A minibinder for an ECF sigma factor from Murimonas intestini

The surface covered by this binder is made mostly of helices, with a few adjoining loop residues, and mixes nonpolar side chains with charged ones. It belongs to an RNA polymerase sigma-70 factor of the ECF subfamily from Murimonas intestini. The binder is a helical miniprotein of 67 residues. Every structure and every verdict on binding here comes from computation, and none from measurement.

Target sequence: MRNKKFVEVFERYQKLVMKLVYDKSSDMELAKEICQHTFFNYYLHMDKVKDELIKPWLIMTAKNAIVDNYRKITSRKECPLIHVENIALDYSVERCPERLVGKELSFRILEDLHKANVTWYEVIVAICIEELSHEEATKQLGCTDQVLRARLYRARKYIRKKYGKEYRDLF

Starting binder sequence: MSDEISSLLEFMDEIVRVFGLDEREIDRFVERARGVVARLAGGPSPEFDRRARAFAREAKRRARERQ

This is the structural model for those sequences.
Amino acid sequence: MRNKKFVEVFERYQKLVMKLVYDKSSDMELAKEICQHTFFNYYLHMDKVKDELIKPWLIMTAKNAIVDNYRKITSRKECPLIHVENIALDYSVERCPERLVGKELSFRILEDLHKANVTWYEVIVAICIEELSHEEATKQLGCTDQVLRARLYRARKYIRKKYGKEYRDLF
Amino acid sequence: MSDEISSLLEFMDEIVRVFGLDEREIDRFVERARGVVARLAGGPSPEFDRRARAFAREAKRRARERQ
């Protein structure tokens, strides 16, 4: 059961994660490496990831891995003997506390949106988490740009009303 | 240490996008983050300050485009 769910999630999202990493790095080998580590971390944590949060969880995990790895690669980009695949990436469960803080608030907001209005959830994930262009988001969601903008506005209004104090108290 | 700055800035950028912060809100958010980083570091952090300024410029540019 657990392994069958993992394979289903991998087949459903592996191309999305690969594209995300490739679009940000322009490096296919890094994309493969980060994608593998992203799904390895999903396998380790999947029992704690609610179904509606799987997609944003994968995206946020991959983006954190890009950030950690991309800076090291960029600083060495002028040296042809230093390759992305030679940089050791460790996305294990022993990873840093700031990752937990960011994911906790975002996951609470996303879970709440999903319960309150799934169309608000969808536009926040597409625009804010996946960082799609409006053109990409409208195609993915099957709506007009006018509807997308209205839903995004309403979703953010709801988020600000319910979580505004919490964001202001972050620091 | 630089990995922690990168992770913090990515977290801040996510908050900017999710809440749709305007330019003034971005400036206040960054200023408060600078204060916390300085307290933890025992004084100003020039690396964070430099990178947070670059972050703020880009985040505000994107916020203007949302208008």

In the starting model, the binder's first helix lies along the target, running from target V67 and R71, past G102 and S106, to I109, I159 and R160. A short loop leads into the second helix, which faces target Y167 and F171. Each step makes one or two substitutions in the baseline, meaning the best design so far, and is judged against it.

Step 1 makes A33M in the second helix, and predicted affinity is far lower. Binder A33 rests against target F171, whereas the methionine finds no stable partner. The binder shifts, so that its F19 and L21 meet F171, its L8 leaves that ring and its D3 loses a salt bridge to target R71. The likely reason is that the helix passes too close to F171 to accommodate a long side chain here. Alanine stays.

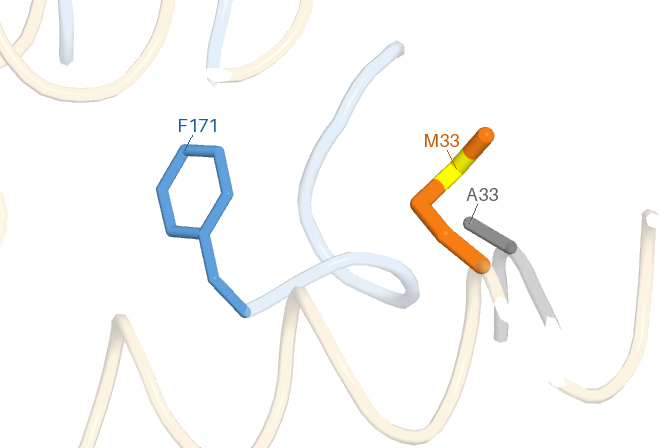
Binder substitution A33M beside target F171, with the old side chain in gray, the new one in orange and the target in blue. Each close-up shows one of several predicted models, with close polar atoms joined by dashes; the text goes by what most predictions agree on, which may be fewer bonds.

Step 2, F19L/G20E, gives a far poorer predicted binder. At the end of the first helix, binder F19 nestles among target I109, I159, R160, Y163 and Y167, and the backbones of both F19 and G20 hydrogen-bond to R160. The variant cannot be placed reliably on the target, so its contacts are unknown. Leucine may underfill the pocket, or the loop may need the flexibility of glycine, but the two effects cannot be separated. Neither substitution is kept.

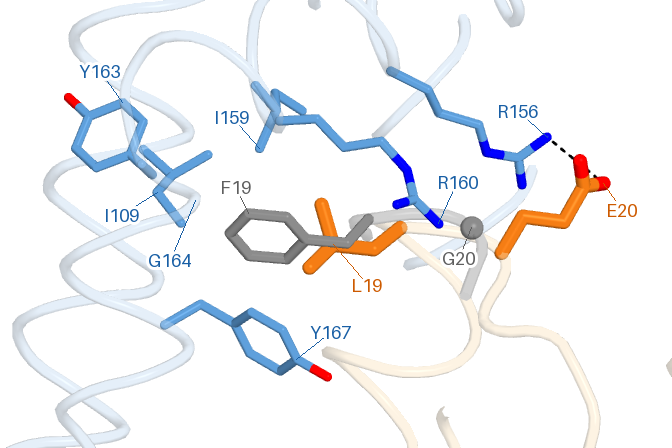
F19L/G20E with target I109, I159, R160, Y163 and Y167 among the surrounding residues.

With E10N, in step 3, predicted affinity is again far lower. Binder E10, in the first helix, lies against target V67 and near the like charge of target E131. Removing that charge might seem helpful, yet the asparagine variant has no dependable position on the target. Asparagine is shorter and is a weaker helix former, either of which could matter, though there are no new contacts to confirm it. The starting design remains the baseline.

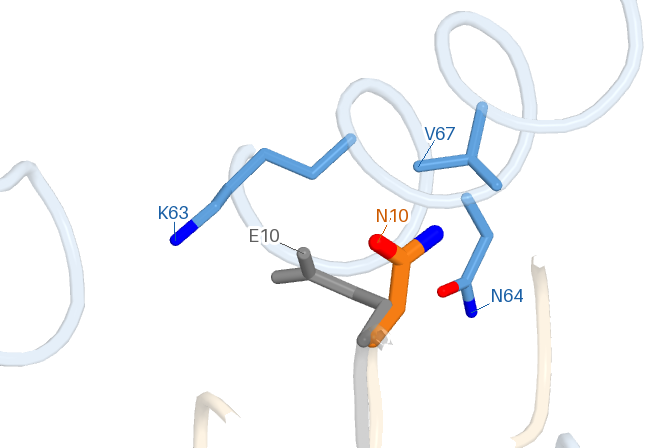
E10N laid onto the earlier design's pose, near target K63, N64 and V67.

Step 4 introduces E14Q in the first helix and is favored by the calculation. Binder E14 hydrogen-bonds to target S106. Glutamine keeps that bond and adds one to the backbone of target G102, plausibly because an amide can donate a hydrogen bond where a carboxylate cannot. Nearby, binder R17 is no longer close to the like charge of target K63, although it also gives up a hydrogen bond to the backbone of target C128. E14Q joins the baseline.

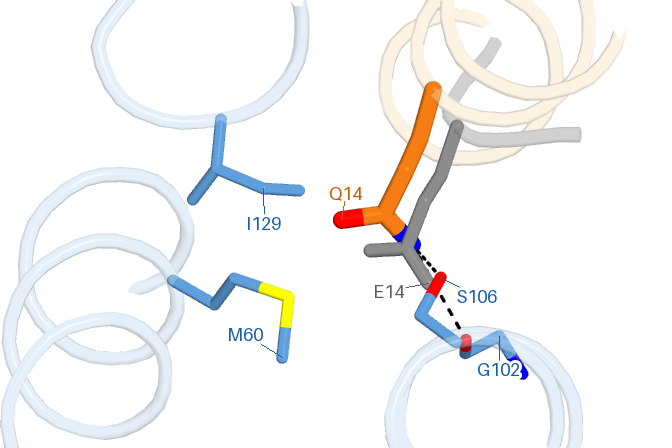
E14Q with target M60, G102, S106 and I129.

Step 5 combines F11I/V18I, both in the first helix, and predicted affinity is higher. Binder F11 touches target V101, G102 and L170, while the smaller I11 sits against G102 and K103. Binder I18 keeps the valine's contacts with target I109 and I159 and also reaches S106. The binder shifts, bringing its Q14 against target I129 and its F19 against target L105. Fuller packing at position 18 or less bulk at position 11 could be responsible, but neither is tested alone. Both are carried forward.

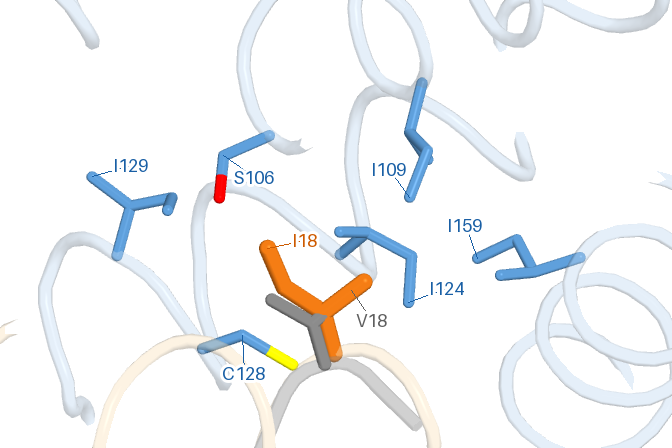
V18I with target S106, I109, I124, C128, I129 and I159.

In step 6, I11Q/R32S leaves predicted affinity about the same. Binder Q11 replaces the isoleucine's packing with hydrogen bonds to the backbone of target V101, G102 and K103, and it touches target L100. In the second helix, binder R32 hydrogen-bonds to the backbone of target Y167 and L170 and lies against R168 and F171, whereas serine retains only the F171 contact. Gains at one site may offset losses at the other, or both sites may simply be tolerant. The baseline is unchanged.

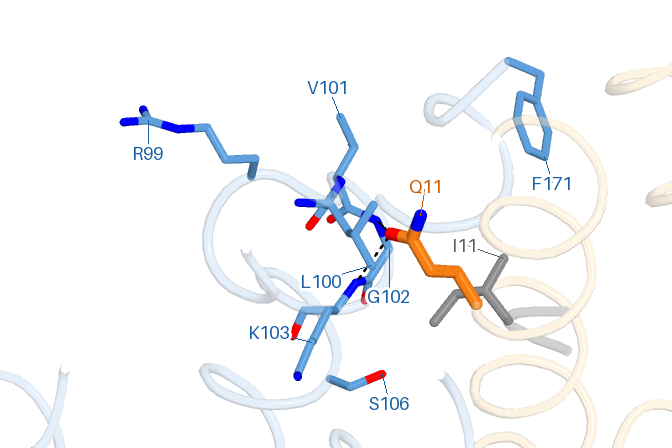
I11Q beside target R99 through K103, S106 and F171.

Step 7 tries E10Q, and the calculation shows no clear preference. Glutamine removes the like-charge pairing with target E131 and leans on target K63. Binder S6 gains contact with target V67, while binder Q14 loses target I129. Set beside E10N, this suggests that length or helix propensity matters more than charge at position 10, although the two variants come from different baselines. E10 stays.

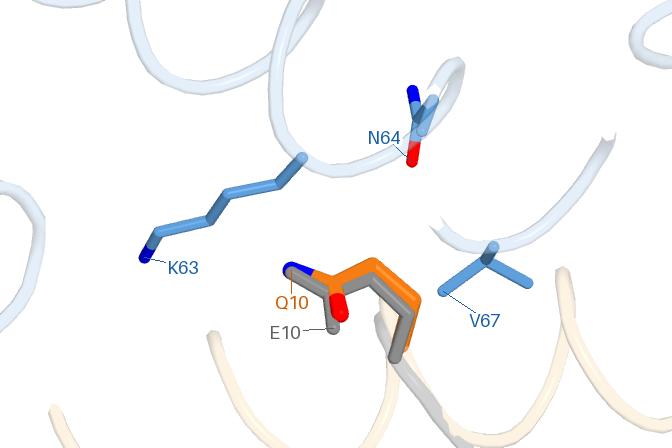
E10Q with target K63, N64 and V67.

M12K, in step 8, is a poorer predicted binder. From the first helix, binder M12 presses on target F171, which lysine only grazes. Binder L8 and A33 also lose F171, and binder F29 loses target L170. New contacts from binder S7 to target R99 and from L8 to target E98 apparently do not compensate. A charged group probably fits badly in the nonpolar cluster around F171, and the substitution is dropped.

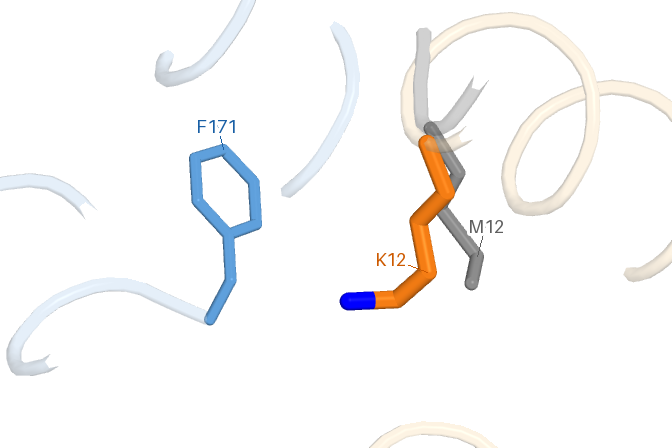
M12K beside target F171.

Step 9 tests M12N at the same position, and predicted affinity is lower. Asparagine also hardly reaches target F171. Binder S7 again gains a hydrogen bond to target R99, but binder Q14 and F19 lose their respective contacts with target I129 and L105. Since a long charged residue and a short neutral one both fall behind, the shared problem is probably the loss of methionine's nonpolar contact with the ring. M12 is retained.

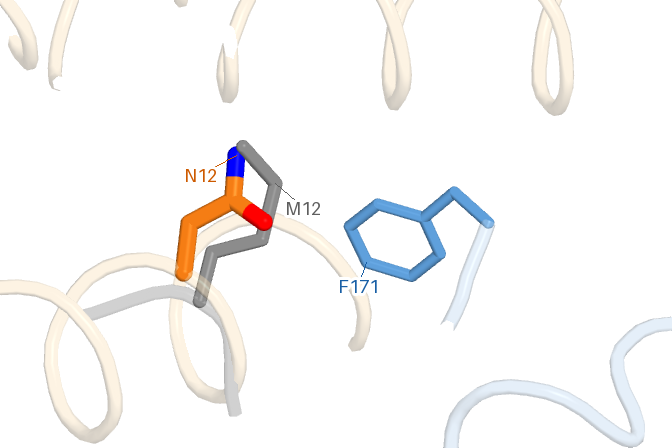
M12N beside target F171.

Step 10 pairs D3P/E10Q and comes out level with the baseline in predicted affinity. Binder D3 only brushes target R71 in this baseline, and proline makes similarly faint contact with target D68 and D90. Binder Q10 behaves as before, meeting target K63 while binder Q14 loses target I129. Proline is often tolerated in the first turn of a helix, which may explain the lack of an evident cost. Neither substitution is adopted.

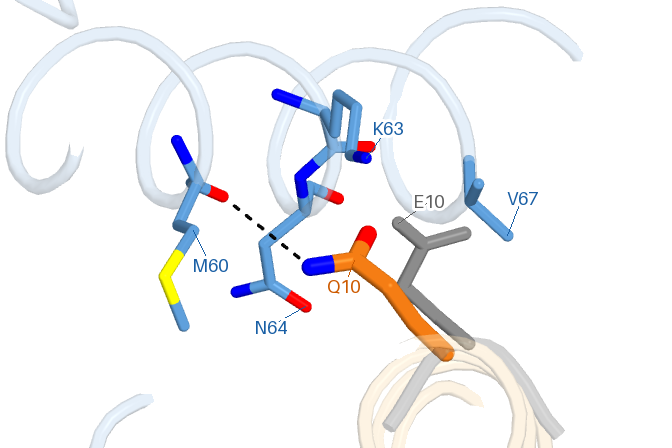
E10Q with target M60, K63, N64 and V67.

Step 11, D3Y, makes little difference to predicted affinity. Where the aspartate skims target R71, the tyrosine skims target V67, D68 and R99 without settling against them. Elsewhere, binder S6 meets V67, and binder R66 is no longer near the like charge of target R156. Position 3 seems too peripheral for a large ring to add much, and D3 stays.

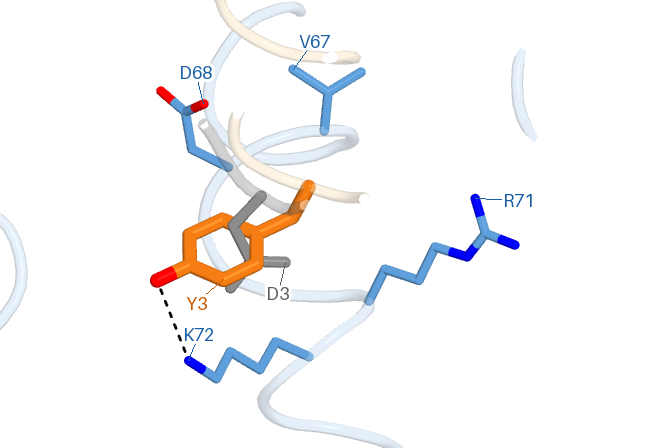
D3Y near target V67, D68, R71 and K72.

Step 12 places L40W in the second helix and yields a better predicted binder. Both leucine and tryptophan contact target C96, so the partner is the same, but the broad indole ring may cover this loop more fully. The first helix also gains contacts: binder S7 meets C96, binder L8 meets target E98, and binder E10 hydrogen-bonds to the backbone of target N64. Binder F29 loses target L170, and binder R66 moves clear of target R156. Part of the benefit may therefore be indirect. W40 enters the baseline.

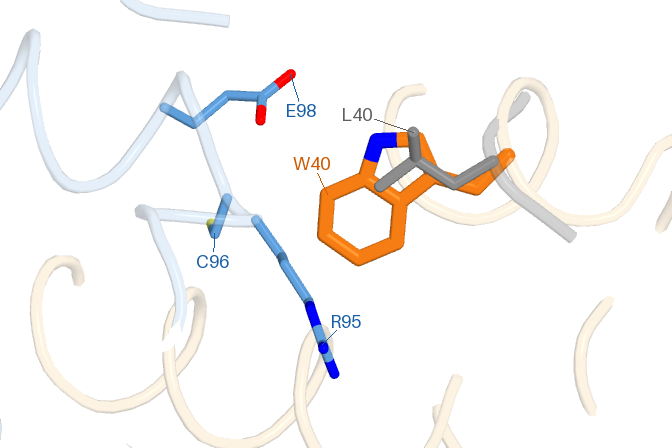
L40W with target R95, C96 and E98.

In step 13, V36I is neither favored nor disfavored by the calculation. Either side chain reaches from the second helix to target E98 and F171. The extra carbon brings no new partner, while binder A33 loses F171 and binder R32 stops packing against target Y167. There seems to be room for a slightly larger residue but no net reward for it, and valine remains.

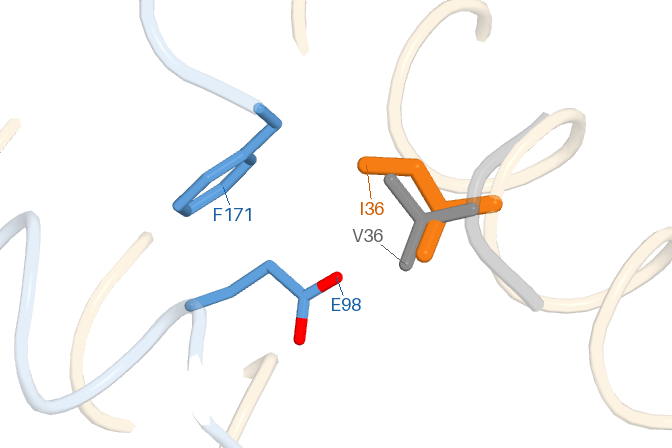
V36I with target E98 and F171.

Step 14 is Q14E, a reversal of the earlier substitution, and predicted affinity is about unchanged. Binder Q14 now lies against target M60 and I129 and hydrogen-bonds to target S106, while glutamate keeps only the S106 bond. Binder R17 returns to its earlier arrangement with target K63 and C128, and binder E10 loses a hydrogen bond to target N64. The advantage of glutamine thus appears to depend on context, perhaps because its bond to target G102 is already absent from this baseline. Q14 is kept.

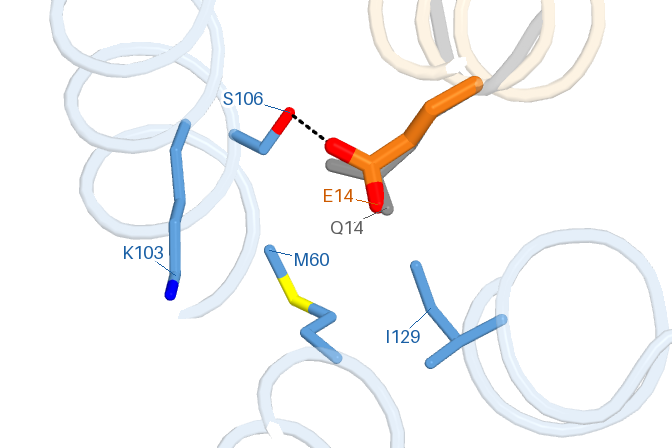
Q14E with target M60, K103, S106 and I129.

S7D, in step 15, is a comparable predicted binder. Binder S7, early in the first helix, hydrogen-bonds to target D68 and R99 and touches C96 and R99. Aspartate preserves the packing and forms salt bridges with target R71 and R99, but it also sits close to the negative charges of target D68 and E94. Attraction and repulsion probably cancel on this mixed patch. Serine stays.

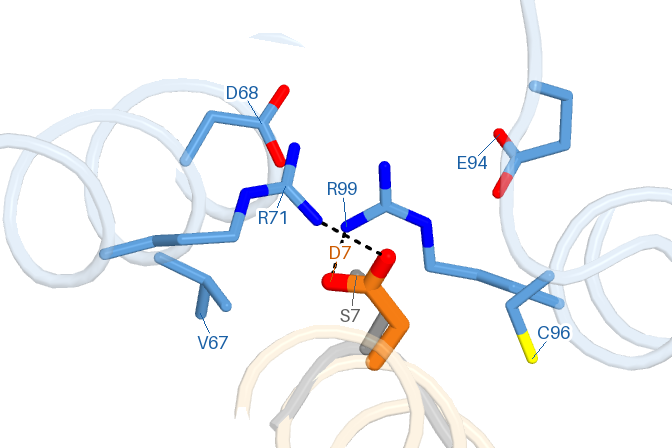
S7D among target V67, D68, R71, E94, C96 and R99.

Step 16 makes I15L in the first helix, with no appreciable change in predicted affinity. Binder I15 sits against target Y167 and L170, whereas leucine makes only glancing contact with target G102, L105, S106 and L170. Binder L8 also loses target C96. The contacts do not explain why this looser packing carries no clear cost. The baseline keeps I15.

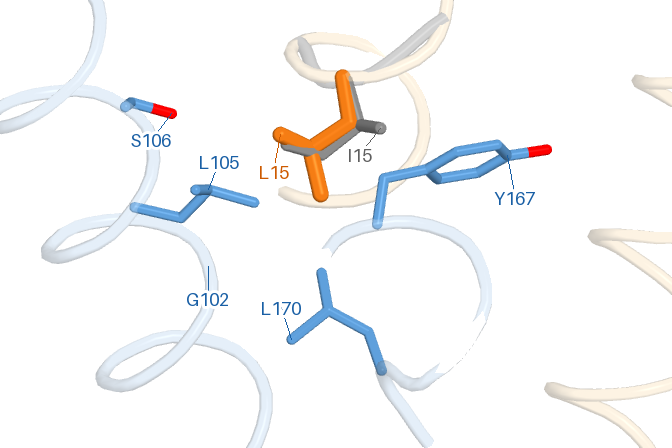
I15L with target G102, L105, S106, Y167 and L170.

Step 17, F19Q/R32S, is disfavored by the calculation. The binder takes a different pose altogether. Its Q19 is out of the pocket that F19 occupies, instead touching target F10 and hydrogen-bonding to target Q14 and Q36. Binder S32 just grazes target H37, and the arginine's contacts with target Y167 and R168 are gone. Loss of the aromatic anchor is a plausible cause, since R32S is tolerated in step 6, but neither substitution is tested alone. Both are discarded.

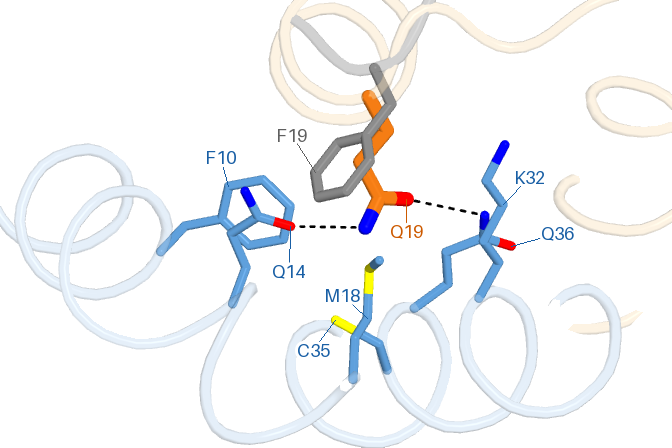
F19Q, with the old binder laid onto the new pose, near target F10, Q14, M18, K32, C35 and Q36.

Step 18 reverses a charge in the second helix with E25R, and predicted affinity holds about steady. Binder E25 forms a salt bridge with target R160. The variant loses it and shows a backbone hydrogen bond with target Y167, while binder R32 stops packing against that tyrosine. The salt bridge may be worth little, as is common for exposed ones, or the new bond may replace it. E25 stays.

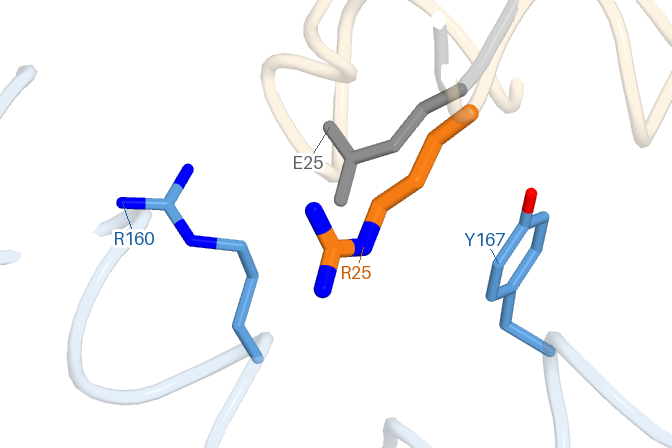
E25R with target R160 and Y167.

The best design is the one from step 12, which carries F11I/E14Q/V18I/L40W. Its predicted affinity is far higher than that of the starting design, and its interface is modelled with confidence.

Final binder sequence: MSDEISSLLEIMDQIVRIFGLDEREIDRFVERARGVVARWAGGPSPEFDRRARAFAREAKRRARERQ

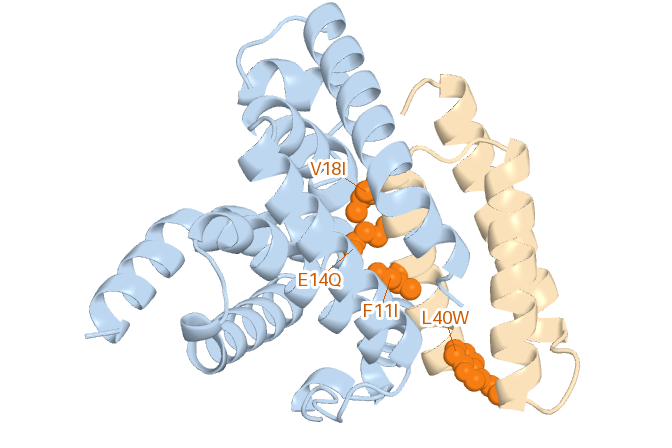
The whole final complex, with the target in pale blue, the binder in pale orange and the side chains of F11I/E14Q/V18I/L40W as orange spheres.

The predictions favor a binder that covers the target's nonpolar patches with closely fitting side chains. Binder F19 fills the pocket lined by target L105, I109, I159, Y163 and Y167, with I18 beside it and G20 bonding through its backbone to target R160. Around target F171, binder L8, M12, F29, A33 and V36 form a cluster in which the calculation prefers nonpolar methionine at position 12 and small alanine at position 33. At the target's C96 loop, it prefers a large tryptophan to leucine at binder position 40.

Along the first helix, the predictions favor isoleucines at binder positions 11 and 18 as a pair. Position 14 suits a side chain that can hydrogen-bond to target S106, with glutamine matching or beating glutamate, and position 10 accepts either of those residues. The substitutions tried at binder positions 3, 7, 15, 25 and 36 make little predicted difference, even when they add or remove salt bridges. The changes to avoid, according to the calculation, are a long side chain at 33, a polar or charged one at 12, asparagine at 10, and combinations that take away F19.